# An antibody Fv against ribosomal protein uS17

The binder covers a patch of short strands, neighboring charged loops and the C-terminal tail of small ribosomal subunit protein uS17 from Mycoplasma mobile. All structures and binding effects here are computed, and none comes from an experiment.

Target: MQERINRRKALTGVVVSDKSSKTIVVAVDTFKKDPLYQKRFKSTKKFAAHDEKEEAQMGDIVKIVGTRPLSKTKFFRLEKIRQRAKEGKGSE

Starting Fv: VH: EVKLEESGGGLVQPGGSMKLSCVASGFTFEYRFMNWVRQSPEKGLDWVAEIRSEGLDYVTHYAESVKGRFTISRDDSKNSVYLQMNNLRPEDTGIYYCTPYNKYHSYWGQGTLVTVSA VL: DVVMTQTPLSLPVSLGDQASISCRSSQSLVDSDGDTNLHWFLQKPGQSPKLLIYKVSKRASGVPERFSGSGSGTDFTLKISRVEAEDLGVYFCSQISEESWTFGGGTKLEIK

A model of the two together, with the target as the first chain:
């Protein structure tokens, strides 16, 4: 048994779309170092993630993890919802 | 509670212009896609336009019947969505609703009446 | 462009009857994950439309079990097992895609 088992890439971000069936789009902020100014700056990337049970909604903060490709653009799956978005007064 | 209030409708002549506004509250407006949908006795419900969130770069979509004449926009700091309507035609007459996309629920305002008549 | 055709345009019923409303699309509404993006709305008199059924058969929050949806591909049906007064109004089917949202012409459910 090898200790260097392939670790799945994990990302945390905000759901920016849940419009497609069983698919969420998650915006993940990263911070990159500017080589010229030696400062970090924010960079946002979007990832399609599979949500088999359709548990996540727009505005939720979620953790997604790398998985085998599920489509041409879907290489992640929903791992957990870290924080629910406010959706109105008591969800209705 | 979720509330949506459309305004800015009225009577206008063909070829004229009008801007509709919608103020929303009770949900996280900045994460939601916002739509305009209109209703008339002749055409029933007729989707007009969508504007997506800042997270999706405010991408817009339009019904073919309004492309080039209508512009949807939003101001997240005011929880507001707008519809600029130019070169209006009699077939644009109807009650205009603003509504956030939501997979599991629907929230619509009371609508604002637009009448395009000579 | 997807065209949604509803029948009947008017459906008179007695309270307690079963009601059945048909919706046909001009092309398949099945997406790449096998889900079908066909939805139903109810507009009660004097009110704005409200989501009733999503993805063919899933009831929106607060929708009674007497409402059921079925169908596949291009042919869909909404059934009401026992019509109550609060169910009266106009029913619309719709499809929602990444770039468009299209409604059927409506079916008015009314008392005989």
């Amino acid at each position: 048994m090898q200790e260097r088992i392939n670790r799945r890439k994990a990302l945390t971000g905000v759901v920016v779309s849940d419009k497609s069936s069983k698919t969420i789009v998650v915006a993940v902020d990263t911070f990159k170092k500017d080589p010229l100014y030696q400062k970090r700056f924010k960079s946002t990337k979007k990832f399609a993630a599979h949500d088999e049970k359709e548990e996540a909604q727009m505005g939720d903060i979620v953790k997604i993890v790398g998985t085998r490709p599920l489509s041409k653009t879907k290489f992640f799956r929903l791992e957990k919802i870290r924080q629910r978005a406010k959706e109105g007064k008591g969800s209705e | 509670e979720v509330k949506l209030e459309e305004s800015g409708g009225g009577l206008v002549q063909p070829g004229g212009s009008m801007k509709l506004s919608c103020v929303a509250s009770g949900f996280t407006f900045e994460y939601r896609f916002m739509n305009w949908v209109r209703q008339s006795p002749e055409k029933g419900l007729d989707w007009v336009a969508e504007i997506r969130s800042e997270g999706l770069d405010y991408v817009t979509h339009y019904a073919e019947s309004v492309k080039g004449r209508f512009t949807i926009s939003r101001d997240d700091s005011k929880n507001s969505v707008y519809l600029q309507m130019n070169n209006l035609r009699p077939e644009d007459t109807g009650i205009y609703y603003c509504t956030p996309y939501n997979k599991y629920h629907s929230y619509w305002g009371q609508g604002t009446l637009v009448t395009v008549s000579a | 462009d997807v065209v949604m055709t509803q029948t009947p345009l008017s459906l008179p019923v007695s309270l307690g009857d079963q009601a059945s409303i048909s919706c046909r699309s001009s092309q398949s509404l099945v997406d790449s994950d096998g889900d079908t993006n066909l939805h139903w709305f109810l507009q009660k008199p004097g009110q704005s439309p409200k989501l009733l059924i999503y993805k063919v058969s899933k009831r929106a929050s607060g929708v009674p079990e007497r409402f059921s949806g079925s169908g596949s591909g291009t042919d869909f049906t909404l059934k009401i097992s026992r019509v109550e007064a609060e169910d009266l109004g106009v029913y619309f089917c719709s499809q929602i895609s990444e770039e468009s949202w299209t409604f059927g012409g409506g079916t008015k459910l009314e008392i005989k």

Numbering is sequential along each chain. Binder residues are marked VH or VL, and unmarked residues belong to the target. Each design is built on and compared with the reference, the best design so far, initially the starting Fv.

## The VH loops over the strands and tail

Design 1. VH Gly26 makes a backbone hydrogen bond with Gly88, VH Arg32 contacts Met58 and pairs with Glu87, and VH Phe33 rests on Ser17, Lys19 and Met58. What happens with phenylalanine, glutamate and tyrosine in their respective places?

Prediction: The modelled interface deteriorates sharply, leaving no reliable pose. Glutamate facing Glu87 could turn attraction into repulsion, though the mutations are not separated.

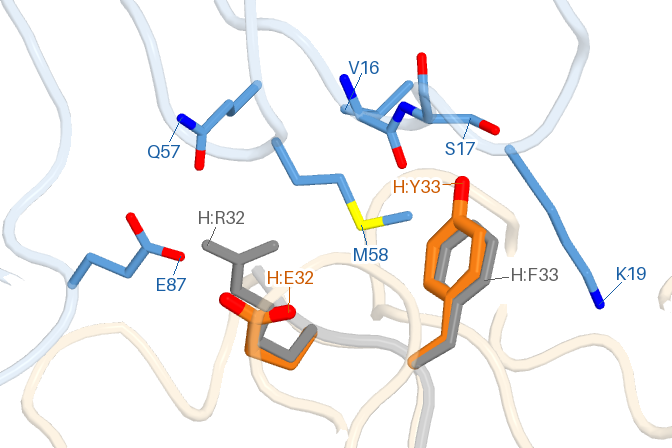
Tyrosine in place of VH Phe33 and glutamate in place of VH Arg32, overlaid on the reference pose near Lys19, Met58 and Glu87, with old side chains gray, new ones orange and target residues blue. The close-ups each come from a single predicted structure, whose polar contacts are dashed; the text counts only contacts that most of the models share.

Design 2. VH Thr28 hydrogen-bonds to the Lys86 backbone, and VH Tyr104 to that of Glu54 while touching Gln57. How do aspartate and lysine fare in their respective places, with tyrosine in place of VH Arg32, the partner of Glu87?

Prediction: The design comes out far behind, with its placement uncertain. Losing the arginine's salt bridge is one possible cause.

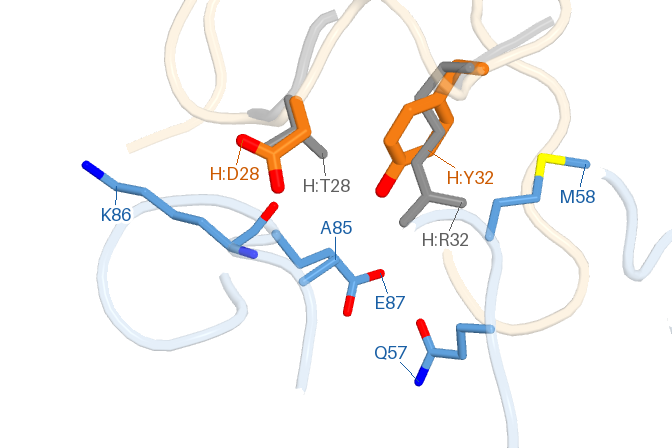
Tyrosine at VH 32 and aspartate at VH 28, overlaid on the reference pose near Met58, Lys86 and Glu87.

Design 3. VH Tyr107 grazes Glu87 and Ser91, and VL Glu98 hydrogen-bonds to Ser20. What if they become arginine and aspartate, again with tyrosine in place of VH Arg32?

Prediction: The calculation strongly disfavors this and settles on no pose. Suspicion grows that Met58 and Glu87 need the arginine.

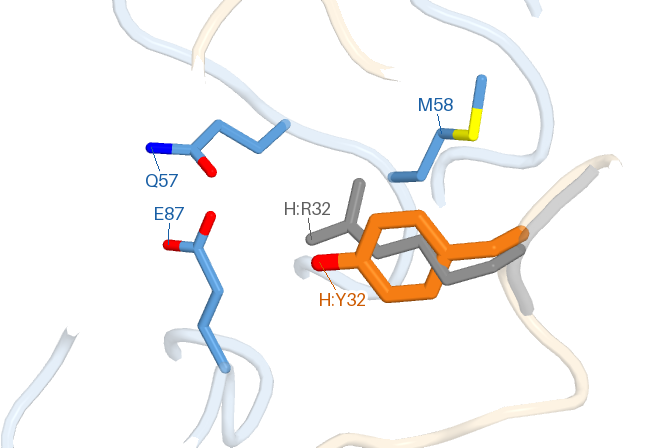
Tyrosine at VH 32, overlaid on the reference pose near Gln57, Met58 and Glu87.

Design 4. VH Phe27 brushes the tail, and VH Tyr31 lies on Val14 and Gly59. What follows from leucine and alanine in their respective places, plus tyrosine in place of VH Phe33 beside Met58?

Prediction: Binding is predicted to weaken greatly, and no dependable pose emerges. Alanine may leave Val14 uncovered, or the added hydroxyl at VH 33 may fit poorly.

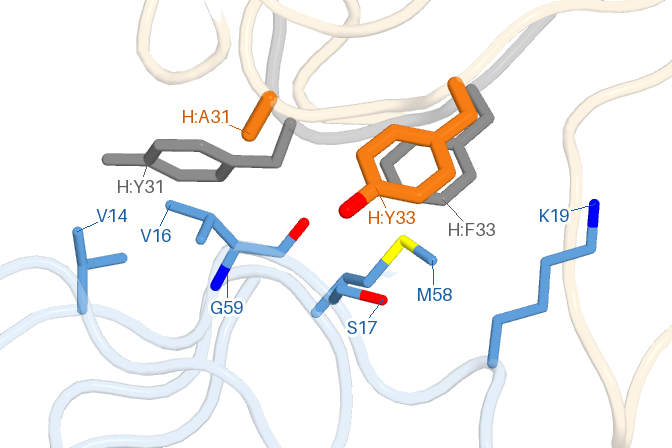
Tyrosine at VH 33 and alanine at VH 31, overlaid on the reference pose near Val14, Ser17, Met58 and Gly59.

Design 5. What about arginine in place of VH Tyr31, over Val14 and Gly59, with asparagine in place of VL Ser61, which skims Glu92?

Prediction: The pair is predicted to be deleterious, with no trustworthy pose. A flexible, charged chain probably covers this nonpolar spot less well than a ring.

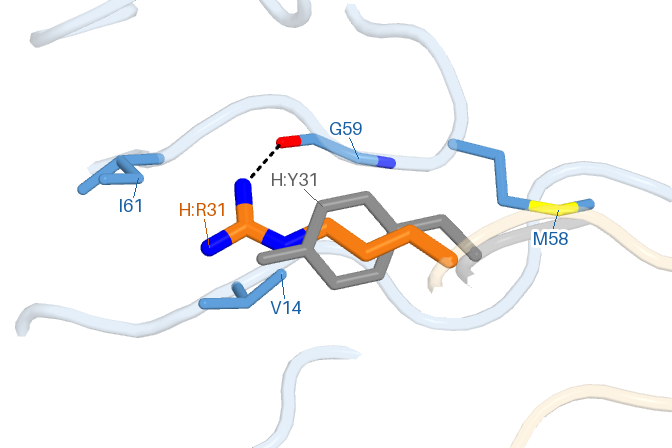
Arginine in place of VH Tyr31, near Val14 and Gly59.

Design 6. VH Arg52 sits near the like-charged Lys19, and VH Leu56 nestles against Val16 and Lys46. What do lysine and phenylalanine do in their respective places, alongside isoleucine in place of VH Tyr31 on Val14?

Prediction: This falls far behind in the prediction, its pose unresolved. Lysine keeps the like charge, and both hydrophobic replacements change shape, so several causes are possible.

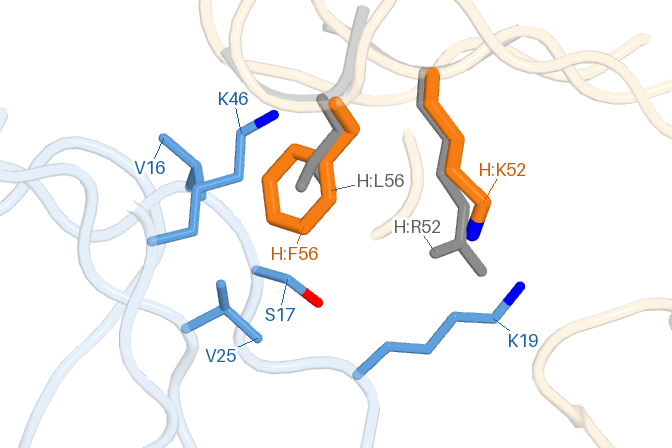
Phenylalanine at VH 56 and lysine at VH 52, overlaid on the reference pose near Val16, Lys19 and Lys46.

## Around Glu54 and Ser21

Design 7. VH Tyr104 contacts Glu54 and Gln57, while VH His105 and VL Ser61 lightly touch Glu87 and Glu92, respectively. What is the effect of lysine, arginine and tyrosine in their places, in that order?

Prediction: The modelled interface improves, and this becomes the reference. VH Lys104 keeps the hydrogen bond to the Glu54 backbone, while the other new residues make no lasting contact. Added positive charge may suit the nearby glutamates.

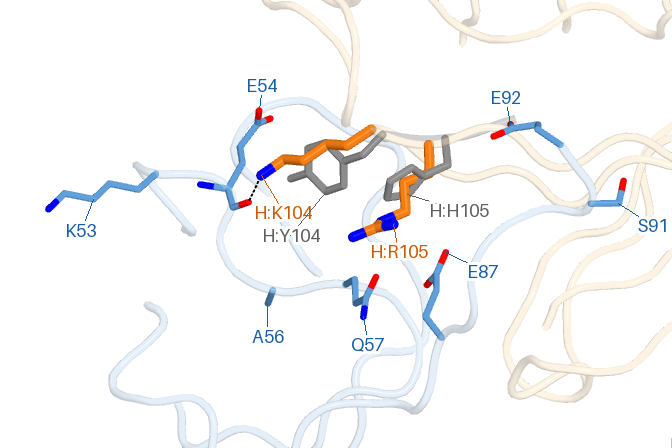
Lysine at VH 104 and arginine at VH 105, near Glu54, Gln57 and Glu87.

Design 8. VL Asp35 leans on Ser21 near the like-charged Glu54, and VL Tyr61 has no steady partner. How does serine do in place of each?

Prediction: The calculation disfavors it. VL Ser35 hardly reaches Ser21, VL Ser61 stays free, and VL Asp31 loses its hydrogen bond to Ser21. A looser hold on Ser21 may outweigh any relief from repulsion.

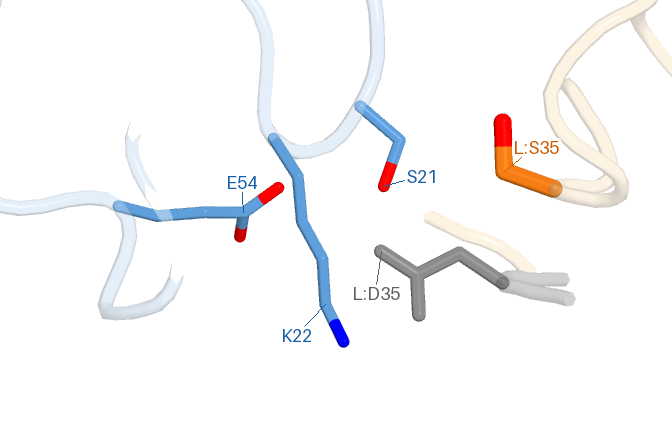
Serine in place of VL Asp35, near Ser21 and Glu54.

Design 9. What about glutamine in place of VL Asp35, beside Ser21, and tyrosine in place of VH Gly26, whose backbone bonds to Gly88?

Prediction: The design comes out behind. Both contacts survive and tail contacts grow, but VL Lys55 loses its salt bridge with Glu54. The aspartate may help position that lysine.

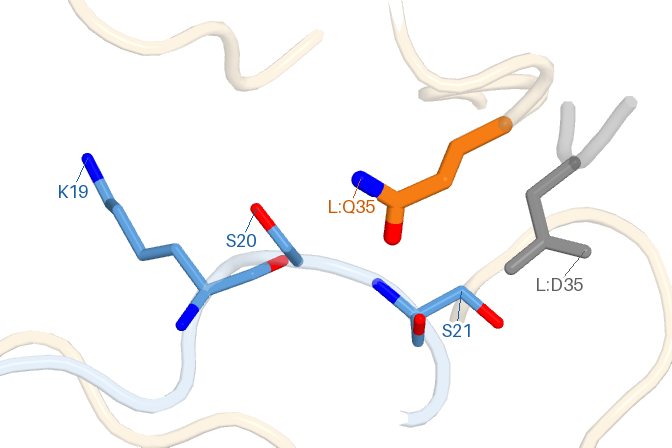
Glutamine in place of VL Asp35 near Ser20 and Ser21, with the old binder overlaid on the new pose.

## Val16, Met58 and the tail

Design 10. What happens with lysine in place of both VH Arg52, near Lys19, and VH Leu56, against Val16 and Lys46?

Prediction: A large weakening of binding is predicted, without a credible pose. Lysine at VH 56 plausibly sacrifices hydrophobic packing and repels Lys46.

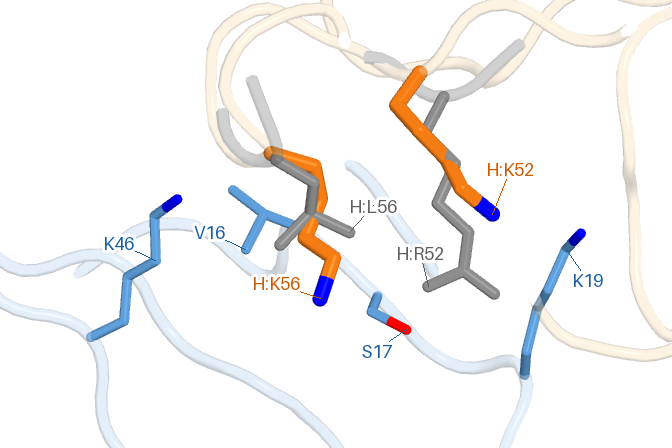
Lysines at VH 56 and VH 52, near Val16, Lys19 and Lys46.

Design 11. VH Thr28 now simply rests on Lys86, VH Asn102 hydrogen-bonds to Glu87, and VL Thr36 has no stable contact. How do aspartate, tyrosine and serine fare in their respective places?

Prediction: The combination is predicted to be beneficial and is carried forward. VH Asp28 hydrogen-bonds to the Lys86 backbone, VH Tyr102 grazes Gln57 and Glu87, and VL Ser36 stays free. VH Arg105 now pairs with Glu87, and VH Arg32 bonds to the Met58 backbone. Firmer anchoring of the tail may explain the gain.

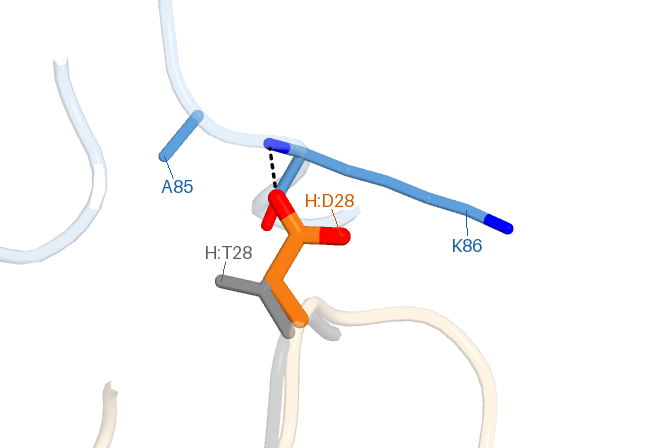
Aspartate in place of VH Thr28, beside Ala85 and Lys86.

Design 12. VH Phe27 brushes the tail, VH Arg32 hydrogen-bonds to Gln57 and Met58, and VH Asp57 pairs with Lys46. What if tryptophan takes the place of the first and tyrosine of the other two?

Prediction: The calculation strongly disfavors this, and the pose is uncertain. Tyrosine probably cannot reproduce the arginine's hydrogen bonds. It is also the likely problem in design 2, whose other mutations now sit in the reference.

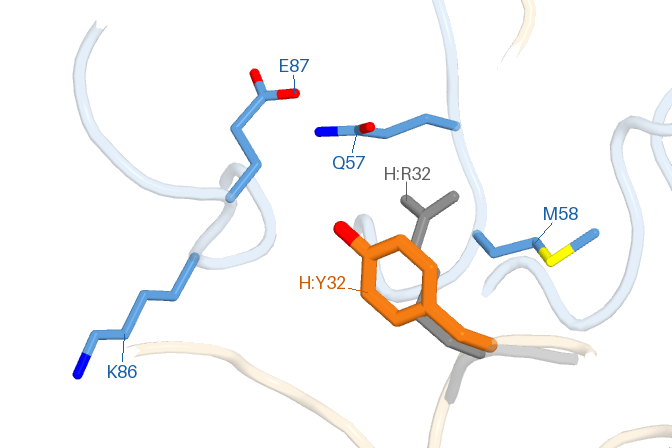
Tyrosine at VH 32, overlaid on the reference pose near Gln57, Met58 and Glu87.

Design 13. VH Gly55 bonds through its backbone to Lys46, and VL Ile96 just reaches Lys19. What does leucine do in place of each?

Prediction: The change is predicted to be about neutral, and the reference stays. The leucines add packing on Val16 and Lys19, and the backbone bond persists. VL Lys58 takes over from VL Lys55 in pairing with Glu54, and VH Asp57 releases Lys46, so gains and losses may cancel.

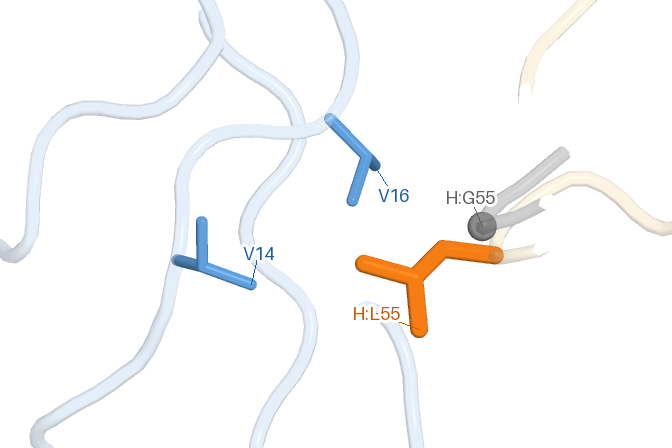
Leucine in place of VH Gly55, near Val14 and Val16.

Design 14. What about asparagine in place of both VH Tyr31, on Val14 and Gly59, and VH Lys104, bonded to the Glu54 backbone?

Prediction: The modelled interface deteriorates greatly. VH Asn31 keeps Gly59 but loses Val14, VH Asn104 has no steady partner, and VH Asp28 loses a hydrogen bond to Lys86. Both asparagines seem too short.

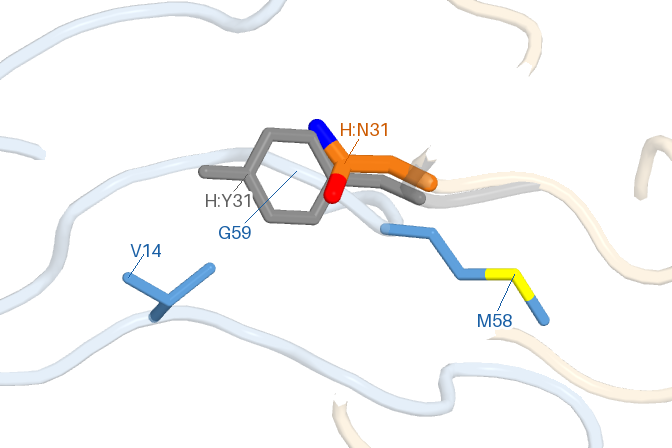
Asparagine in place of VH Tyr31, near Val14 and Gly59.

## The VL edge of the interface

Design 15. VL Asn37 makes no steady contact, and VL Lys58 grazes Glu54. What comes of methionine and asparagine in their respective places?

Prediction: This comes out ahead and becomes the reference. VL Met37 lightly touches Lys19 and Ser21, while VL Asn58 is free. VL Asp33 pairs with Lys74, VL Asp31 and VL Lys55 gain Ser21 contacts, and VL Asp35 no longer crowds Glu54, although VH Asp57 loses Lys46. The benefit seems indirect, through a resettling of the VL loops.

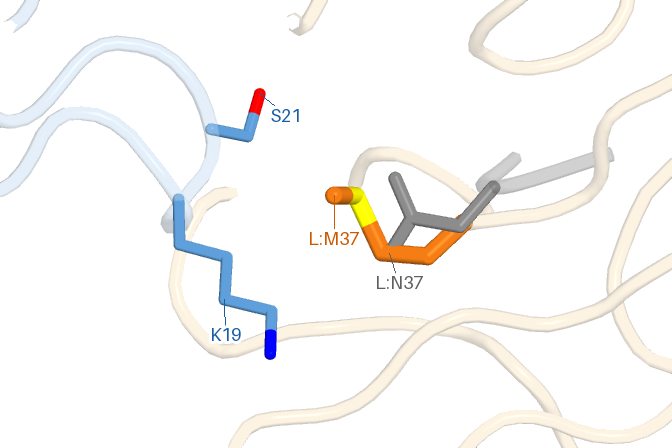
Methionine in place of VL Asn37, near Lys19 and Ser21.

## What the target wants

Design 15 is the best overall, with a confidently modelled interface and predicted binding far stronger than the starting Fv's. It combines the mutations of designs 7, 11 and 15, none tested alone.

Final Fv: VH: EVKLEESGGGLVQPGGSMKLSCVASGFDFEYRFMNWVRQSPEKGLDWVAEIRSEGLDYVTHYAESVKGRFTISRDDSKNSVYLQMNNLRPEDTGIYYCTPYYKKRSYWGQGTLVTVSA VL: DVVMTQTPLSLPVSLGDQASISCRSSQSLVDSDGDSMLHWFLQKPGQSPKLLIYKVSNRAYGVPERFSGSGSGTDFTLKISRVEAEDLGVYFCSQISEESWTFGGGTKLEIK

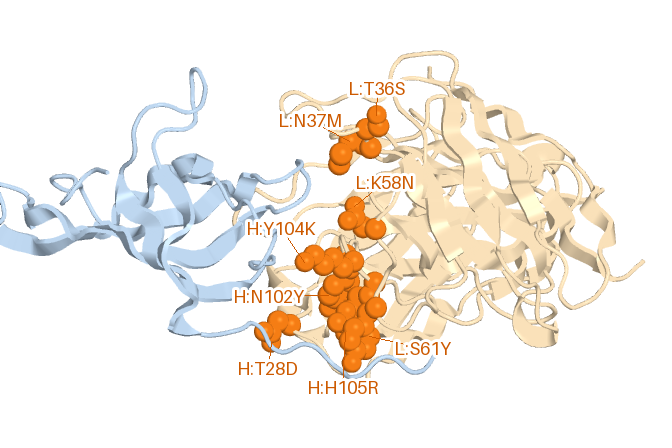
The final complex, with the target pale blue, the binder pale orange and side chains that differ from the start as orange spheres.

The predictions favor keeping the nonpolar cover: VH Tyr31 on Val14, VH Leu56 on Val16, and the rings of VH Phe33 and VH Tyr101 on Lys19 and Met58. They also favor VH Arg32 as a hydrogen-bond donor to Gln57 and Met58.

Around that core, the calculation prefers complementary charges. VH Lys103, VH Lys104 and VL Lys55 meet Glu54, VH Arg105 meets Glu87, VH Glu50 meets Lys19, and VL Asp33 meets Lys74. VL Asp31, VL Asp35 and VL Glu98 hydrogen-bond to the loop carrying Ser20 and Ser21, while VH Gly26 and VH Asp28 hold the tail's backbone.

Every design replacing VH Tyr31, VH Arg32, VH Phe33, VH Arg52, VH Leu56 or VL Asp35 is disfavored, though always with other mutations present. The predictions argue for leaving these alone and working at the edges of the interface.